# Redesigning a nanobody against a Bacillaceae NUDIX domain-containing protein

The target, a NUDIX domain-containing protein from Bacillaceae: MKLTKNNGREFLNFISISEEEIVDYLPLAGSFAVIKCEGKYLMCYNIWRKQWELPAGRREGDETPKECAIRELFEETGQIVSDLDFKGLLKFQKTISGEVGYNPVYFTEMVRLQPHT

The starting nanobody, numbered sequentially along its chain: QVKLEESGGGLVQAGGSLRLSCAASERISSSTAMAWFRQAPGAEREFVAVIQWESASTYYADSVKGRFTISRDNAKVTVYLQMNNLKREDTAVYFCAVVYLHGGHLQVLLDHYWGQGTQVTVSS

The predicted pose of the binder on its target:
Amino acid sequence: MKLTKNNGREFLNFISISEEEIVDYLPLAGSFAVIKCEGKYLMCYNIWRKQWELPAGRREGDETPKECAIRELFEETGQIVSDLDFKGLLKFQKTISGEVGYNPVYFTEMVRLQPHT
Amino acid sequence: QVKLEESGGGLVQAGGSLRLSCAASERISSSTAMAWFRQAPGAEREFVAVIQWESASTYYADSVKGRFTISRDNAKVTVYLQMNNLKREDTAVYFCAVVYLHGGHLQVLLDHYWGQGTQVTVSS
């Protein structure tokens, strides 16, 4: 399923690596937090960008890619997790500059979404 | 299993009005808001309007602001969409959803908390 429109980046491929190997890939862009629940993926509709998106965002401060994914998941969906499984990197190329970058992809499966208070 | 049921769609002339309803079969324990989305053939579902349960705060897509009004009846877990001054570009299947609104994002599980849709067709 196509989940976002082209925003100046072109997907090249997915790289399956161990989390320890992330240090070999620069620059790192934002982390994705992919949540599967009841056989379906959690999606966010961004009202301003008018598009469906996976939970994701850029690292802040000194956080690790995993900490970024956990924080962005909470900020965008209200879901709180203590850990996520690293799945690899999305490799992309910026269409104007030609620069290559990598998005860490994290995953977990939940039995049930947490209610908001 | 929670079911959402949309109603009130139909064929209407441009400039006309319709009122849509969406009822949930039971209260969802984690619900914070209900929203309307619409889908024209070959397009992605797009946001129309949302209303929060507690505050009754509303947000509208730019394309419908001033023409559409969302409202709700908390006791019946029902949301309504009053559509006035309808245009041909409003032609679509309209879906309601139970959503969580956070930071300008609507959290929706694909195909989980959606209704089956109601067709709105606007003729010239």

All structures and binding effects described here were computed rather than measured.

## CDR3 along target residues 40 to 47

The first mutant changed the binder's W to M at position 53, Q to S at position 107 and L to Y at position 110. Predicted binding was essentially unchanged. Position 53, in CDR2, made no lasting contact either way. In CDR3, the shorter S107 kept target T77 but lost L42, and Y110 traded packing against target M1 for a light touch on K40 and Y41. The starting design remained the reference, the design on which new mutants were built and judged.

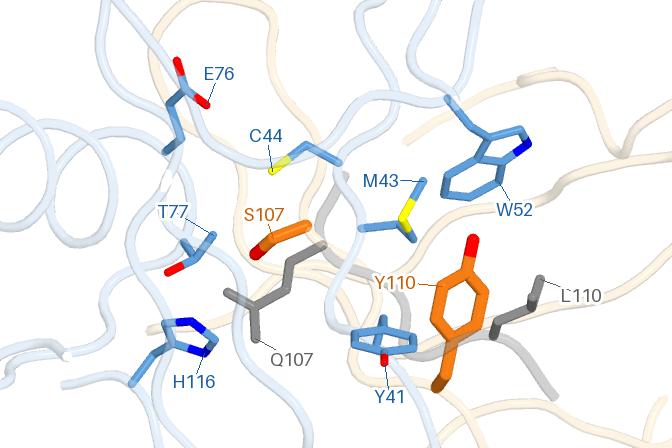
Q to S at position 107 and L to Y at position 110 (old side chains gray, new orange), with target Y41 and T77 in blue. Here and below, any dashes link polar atoms that lie close in one sampled model; the text counts only contacts that most of the models share.

Replacing H to G at position 105, L to D at position 109 and D to F at position 111 gave a predicted loss. Glycine gave up a hydrogen bond to target N46. Binder F111 took over the greasy patch of target C37, L42 and L113 from position 109, where a charge probably fitted poorly, and binder V108 lost its backbone bond to target M43.

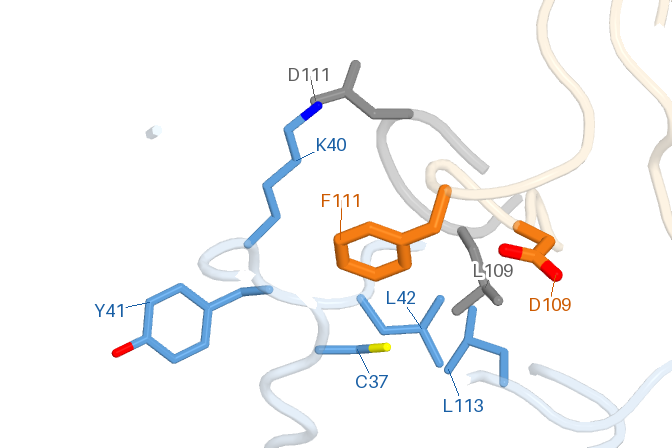
D to F at position 111 and L to D at position 109 near target L42 and L113, with the old binder overlaid on the new pose.

Changing S to E at position 30, L to F at position 106 and D to N at position 111 was predicted to weaken binding. Position 30 had no stable contact before or after. Binder F106 still lay against target I47, but the nanobody shifted and lost backbone bonds to target Y45, I47 and K40. The larger ring may have disturbed this strand-like pairing.

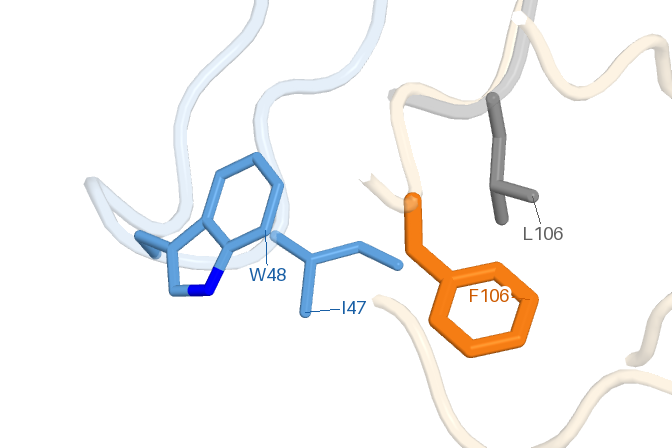
L to F at position 106 beside target I47 and W48, with the old binder overlaid on the new pose.

The combination of L to G at position 106, Q to N at position 107 and H to E at position 112 was computed to be strongly unfavorable. No reliable binding arrangement emerged. Binder L106 had paired with target Y45 and covered I47, which a flexible glycine might do poorly.

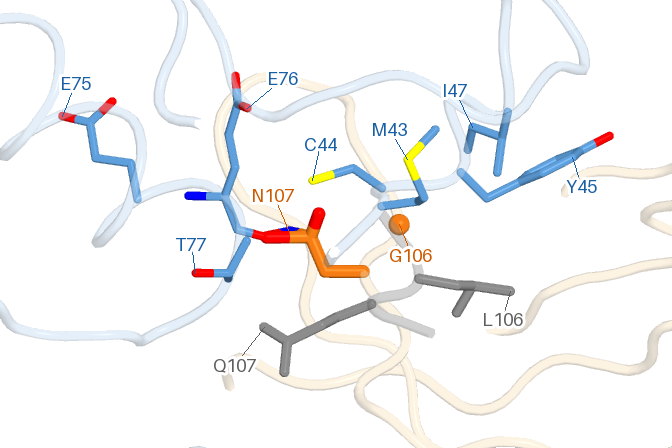
Q to N at position 107 and L to G at position 106 near target Y45, I47 and T77.

## Around target E76 and H116

A mutant with H to K at position 105, L to Y at position 110 and H to E at position 112 was predicted to bind more tightly. Where histidine had bonded to target N46, lysine formed a salt bridge with target E76 and a hydrogen bond to the A56 backbone, plausibly outweighing repulsion from nearby target R49. Binder Y110 packed against target L113 and bonded to its backbone, while position 112 lost its bond to target E38. All three replacements entered the new reference, their separate contributions unknown.

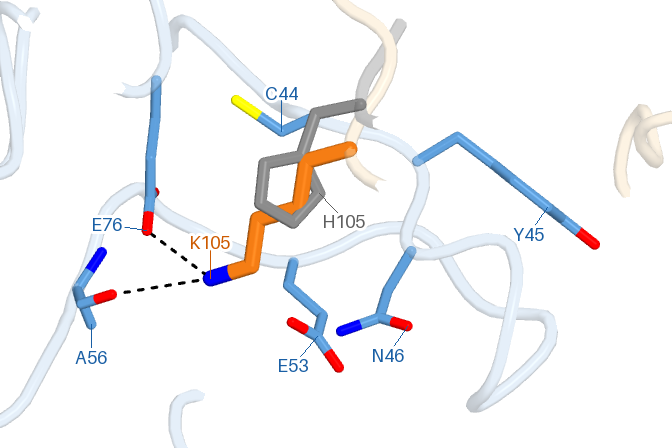
H to K at position 105 among target N46, A56 and E76.

Changing Y to S at position 100 and G to S at position 103 brought a large predicted loss. Binder Y100 had rested on target E76, T77 and H116, whereas serine only grazed H116. Position 103 stayed marginal, near target W48. Either lost packing or the removal of a flexible glycine could have been responsible.

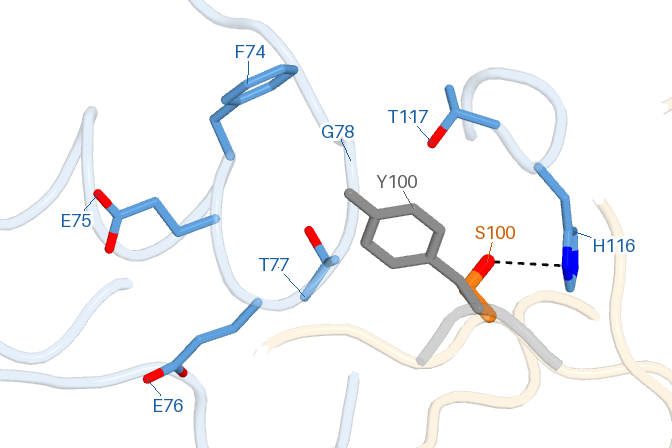
Y to S at position 100 beside target E76, T77 and H116.

With Y to D at position 100, Q to G at position 107 and Y to L at position 110, the nanobody was predicted to bind much more weakly. Binder D100 hydrogen-bonded to target H116 and the G78 backbone. However, glycine surrendered glutamine's packing against target L42, C44 and T77, and position 110 left target L113 for K40.

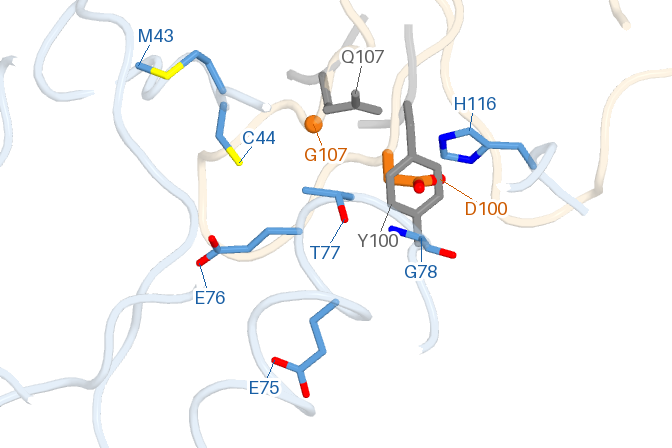
Y to D at position 100 and Q to G at position 107 near target T77, G78 and H116.

Next came K to G at position 105, Y to F at position 110 and D to A at position 111, together computed to be highly unfavorable. The salt bridges to target E76 and K40 disappeared, and the binder docked differently, with its F110 against target V34, K87, V105 and F107. Those charge pairs may have helped position the loop.

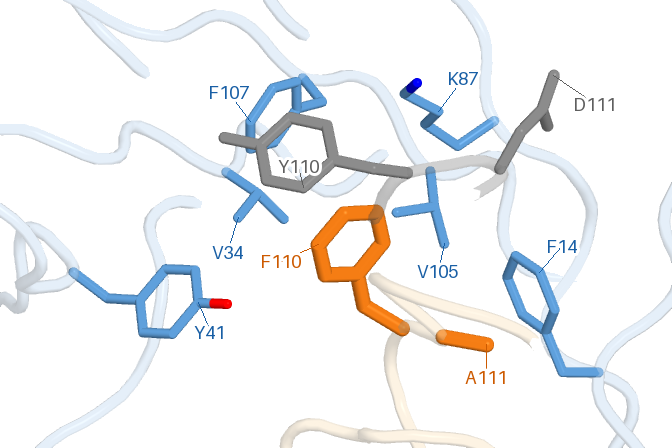
Y to F at position 110 and D to A at position 111 near target F14, V34 and F107, with the old binder overlaid on the new pose.

Reverting K to H at position 105 and Y to L at position 110 was predicted to weaken binding. Histidine recovered its bond to target N46 but made no salt bridge with E76, and leucine lost the tyrosine's hold on target L113. Binder E112 also approached target E38, a likely repulsion.

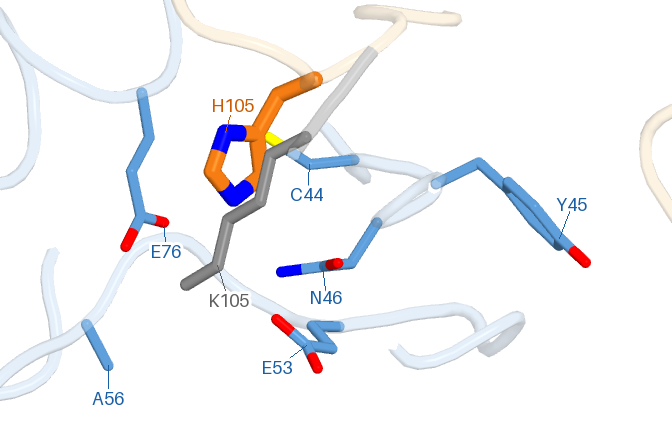
K to H at position 105 near target N46 and E76.

The mutant combining S to W at position 31, Y to T at position 100 and G to R at position 103 showed a large predicted loss. Binder S31, in CDR1, had bonded to the backbone of target T117. The bulky newcomers may have crowded the interface, but the complex was too uncertain to tell.

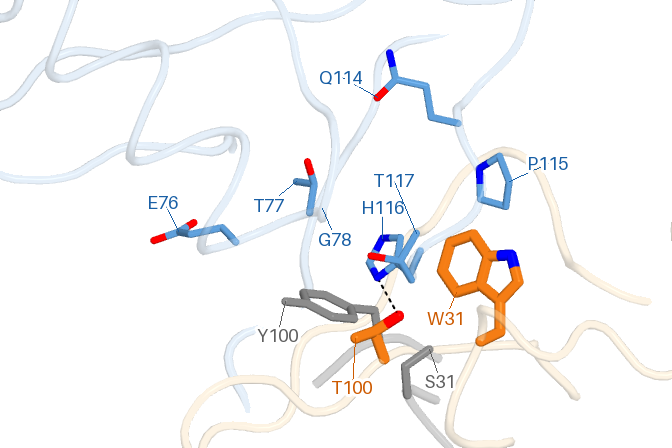
Y to T at position 100 and S to W at position 31 near target H116 and T117.

Pairing Y to D at position 100 with Q to S at position 107 was predicted to strengthen binding. Aspartate exchanged the ring's broad packing for a hydrogen bond to target H116, serine kept contact with target T77, and binder V108 regained its backbone bond to target M43 and its packing against W52. Both replacements were carried into the reference. The earlier loss with D100 therefore probably reflected its companions, G107 and L110.

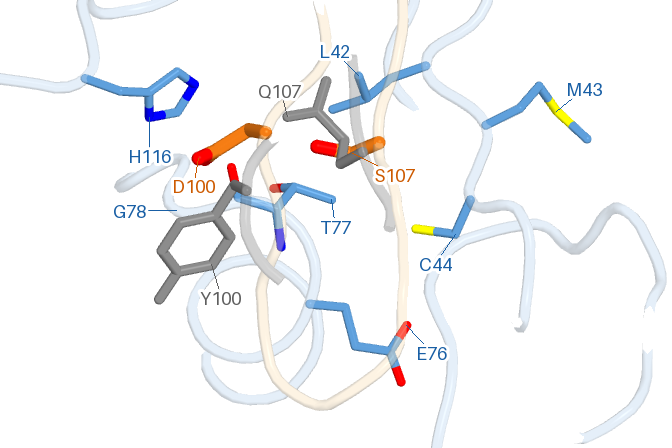
Q to S at position 107 and Y to D at position 100 near target T77 and H116.

## The target strand from Y41 to N46 and its neighbors

Changing L to N at position 101 and S to T at position 107 was computed to be unfavorable. Position 101 lost a faint contact with target I47. Threonine added packing against target L42 and a bond to the E76 backbone, yet binder V108 lost its bond to target M43. Backbone pairing may have mattered more than the added contacts.

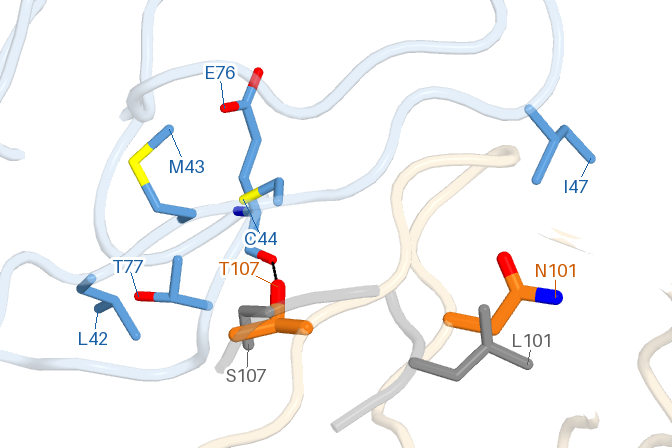
S to T at position 107 and L to N at position 101 near target L42, I47 and T77.

The replacements G to K at position 104, L to A at position 106 and V to L at position 108 were predicted to weaken binding greatly. The original residues had made backbone bonds to target I47, Y45 and M43, respectively. The mutant could not be placed reliably, suggesting that this pairing depended on side-chain fit too.

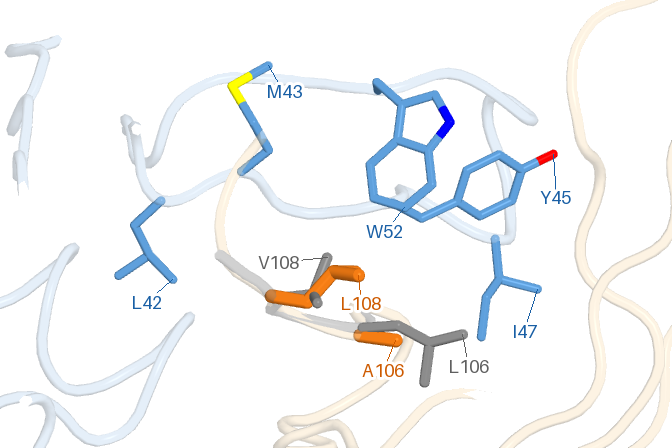
V to L at position 108 and L to A at position 106 near target M43, Y45 and W52.

Combining D to E at position 100, K to G at position 105 and V to P at position 108 gave a steep predicted loss, with no dependable structure. Glycine could not keep lysine's salt bridges, which by then involved target E53 and E76. Proline, lacking a backbone NH, presumably hindered pairing with target M43.

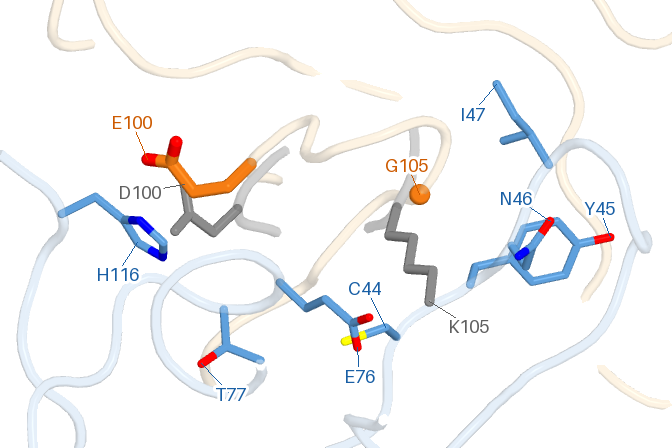
K to G at position 105 and D to E at position 100 near target E76 and H116.

A mutant carrying S to H at position 107 and V to M at position 108 was predicted to bind far more weakly. Its placement was unresolved. Larger side chains may not have fitted where serine had met target T77 and valine had met target W52.

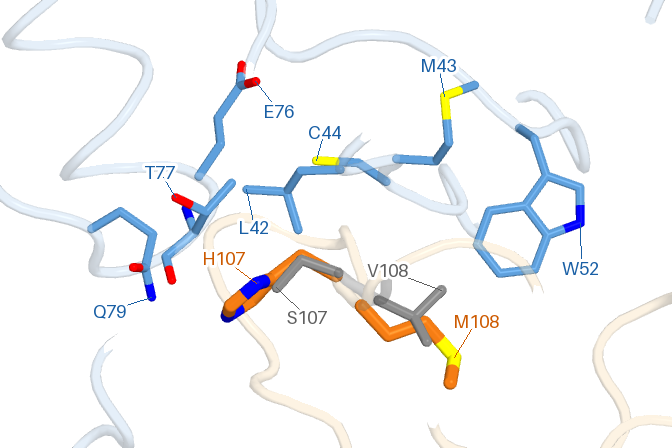
S to H at position 107 and V to M at position 108 near target W52 and T77.

Changing K to R at position 105, Y to F at position 110 and D to E at position 111 was computed to be very unfavorable. The salt bridges survived. In the reference, however, binder Y110 had packed against target M1, M43 and W52 and paired with the Y41 backbone, whereas phenylalanine met only target K40. This may explain part of the loss, as may the approach of binder E112 to target E38.

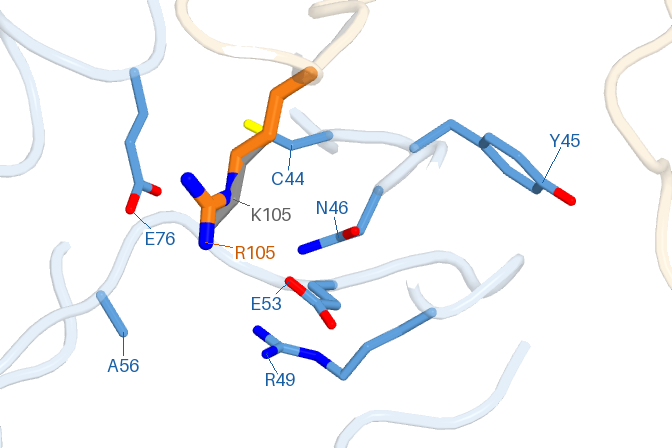
K to R at position 105 among target R49, E53 and E76.

The pair S to L at position 29 and L to K at position 106 produced a large predicted loss, and no trustworthy complex. Binder S29 had only brushed target H116 and T117, so the likelier cause was a charge placed where leucine had covered hydrophobic target I47.

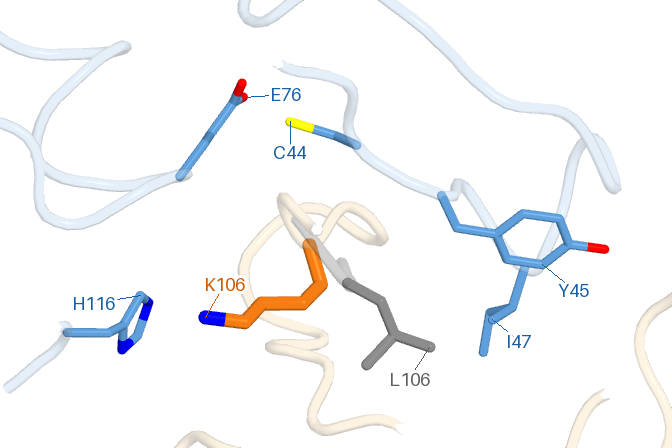
L to K at position 106 beside target Y45 and I47.

## The whole interface

The best design kept Y to D at position 100, H to K at position 105, Q to S at position 107, L to Y at position 110 and H to E at position 112. It was predicted to bind much more tightly than the start, with moderate confidence in the modelled interface.

Its sequence: QVKLEESGGGLVQAGGSLRLSCAASERISSSTAMAWFRQAPGAEREFVAVIQWESASTYYADSVKGRFTISRDNAKVTVYLQMNNLKREDTAVYFCAVVDLHGGKLSVLYDEYWGQGTQVTVSS

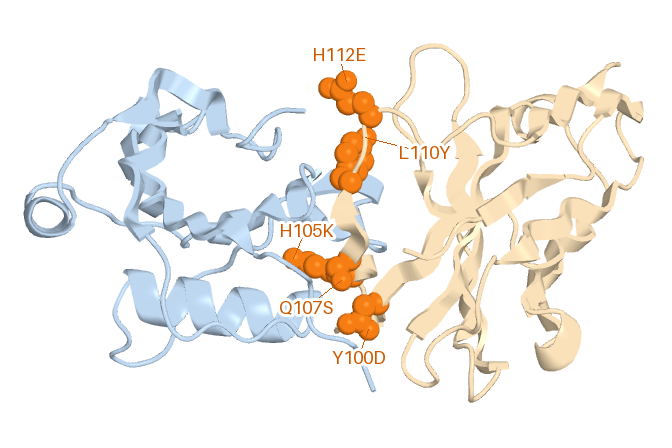
The final complex, with the target pale blue, the binder pale orange and the replaced side chains as orange spheres.

The predictions favored a CDR3 laid alongside the target's strand, with binder G104, L106, V108 and Y110 pairing through their backbones with target I47, Y45, M43 and Y41. Hydrophobic side chains accompanied this pairing: binder L109 covered target C37, L42 and L113, while the binder's framework aromatics F37, F47 and W114 met target Y45, I47 and W52.

Around that core, the predictions favored lysine at binder position 105 for target E53 and E76, aspartate at 111 for target K40, aspartate at 100 for target H116 together with a small serine at 107, and tyrosine at 110. Because replacements always came in groups, the cautions are inferences: avoid glycine at binder positions 105 to 107, charge at 106 or 109, extra bulk at 106 to 108, and proline within the paired stretch.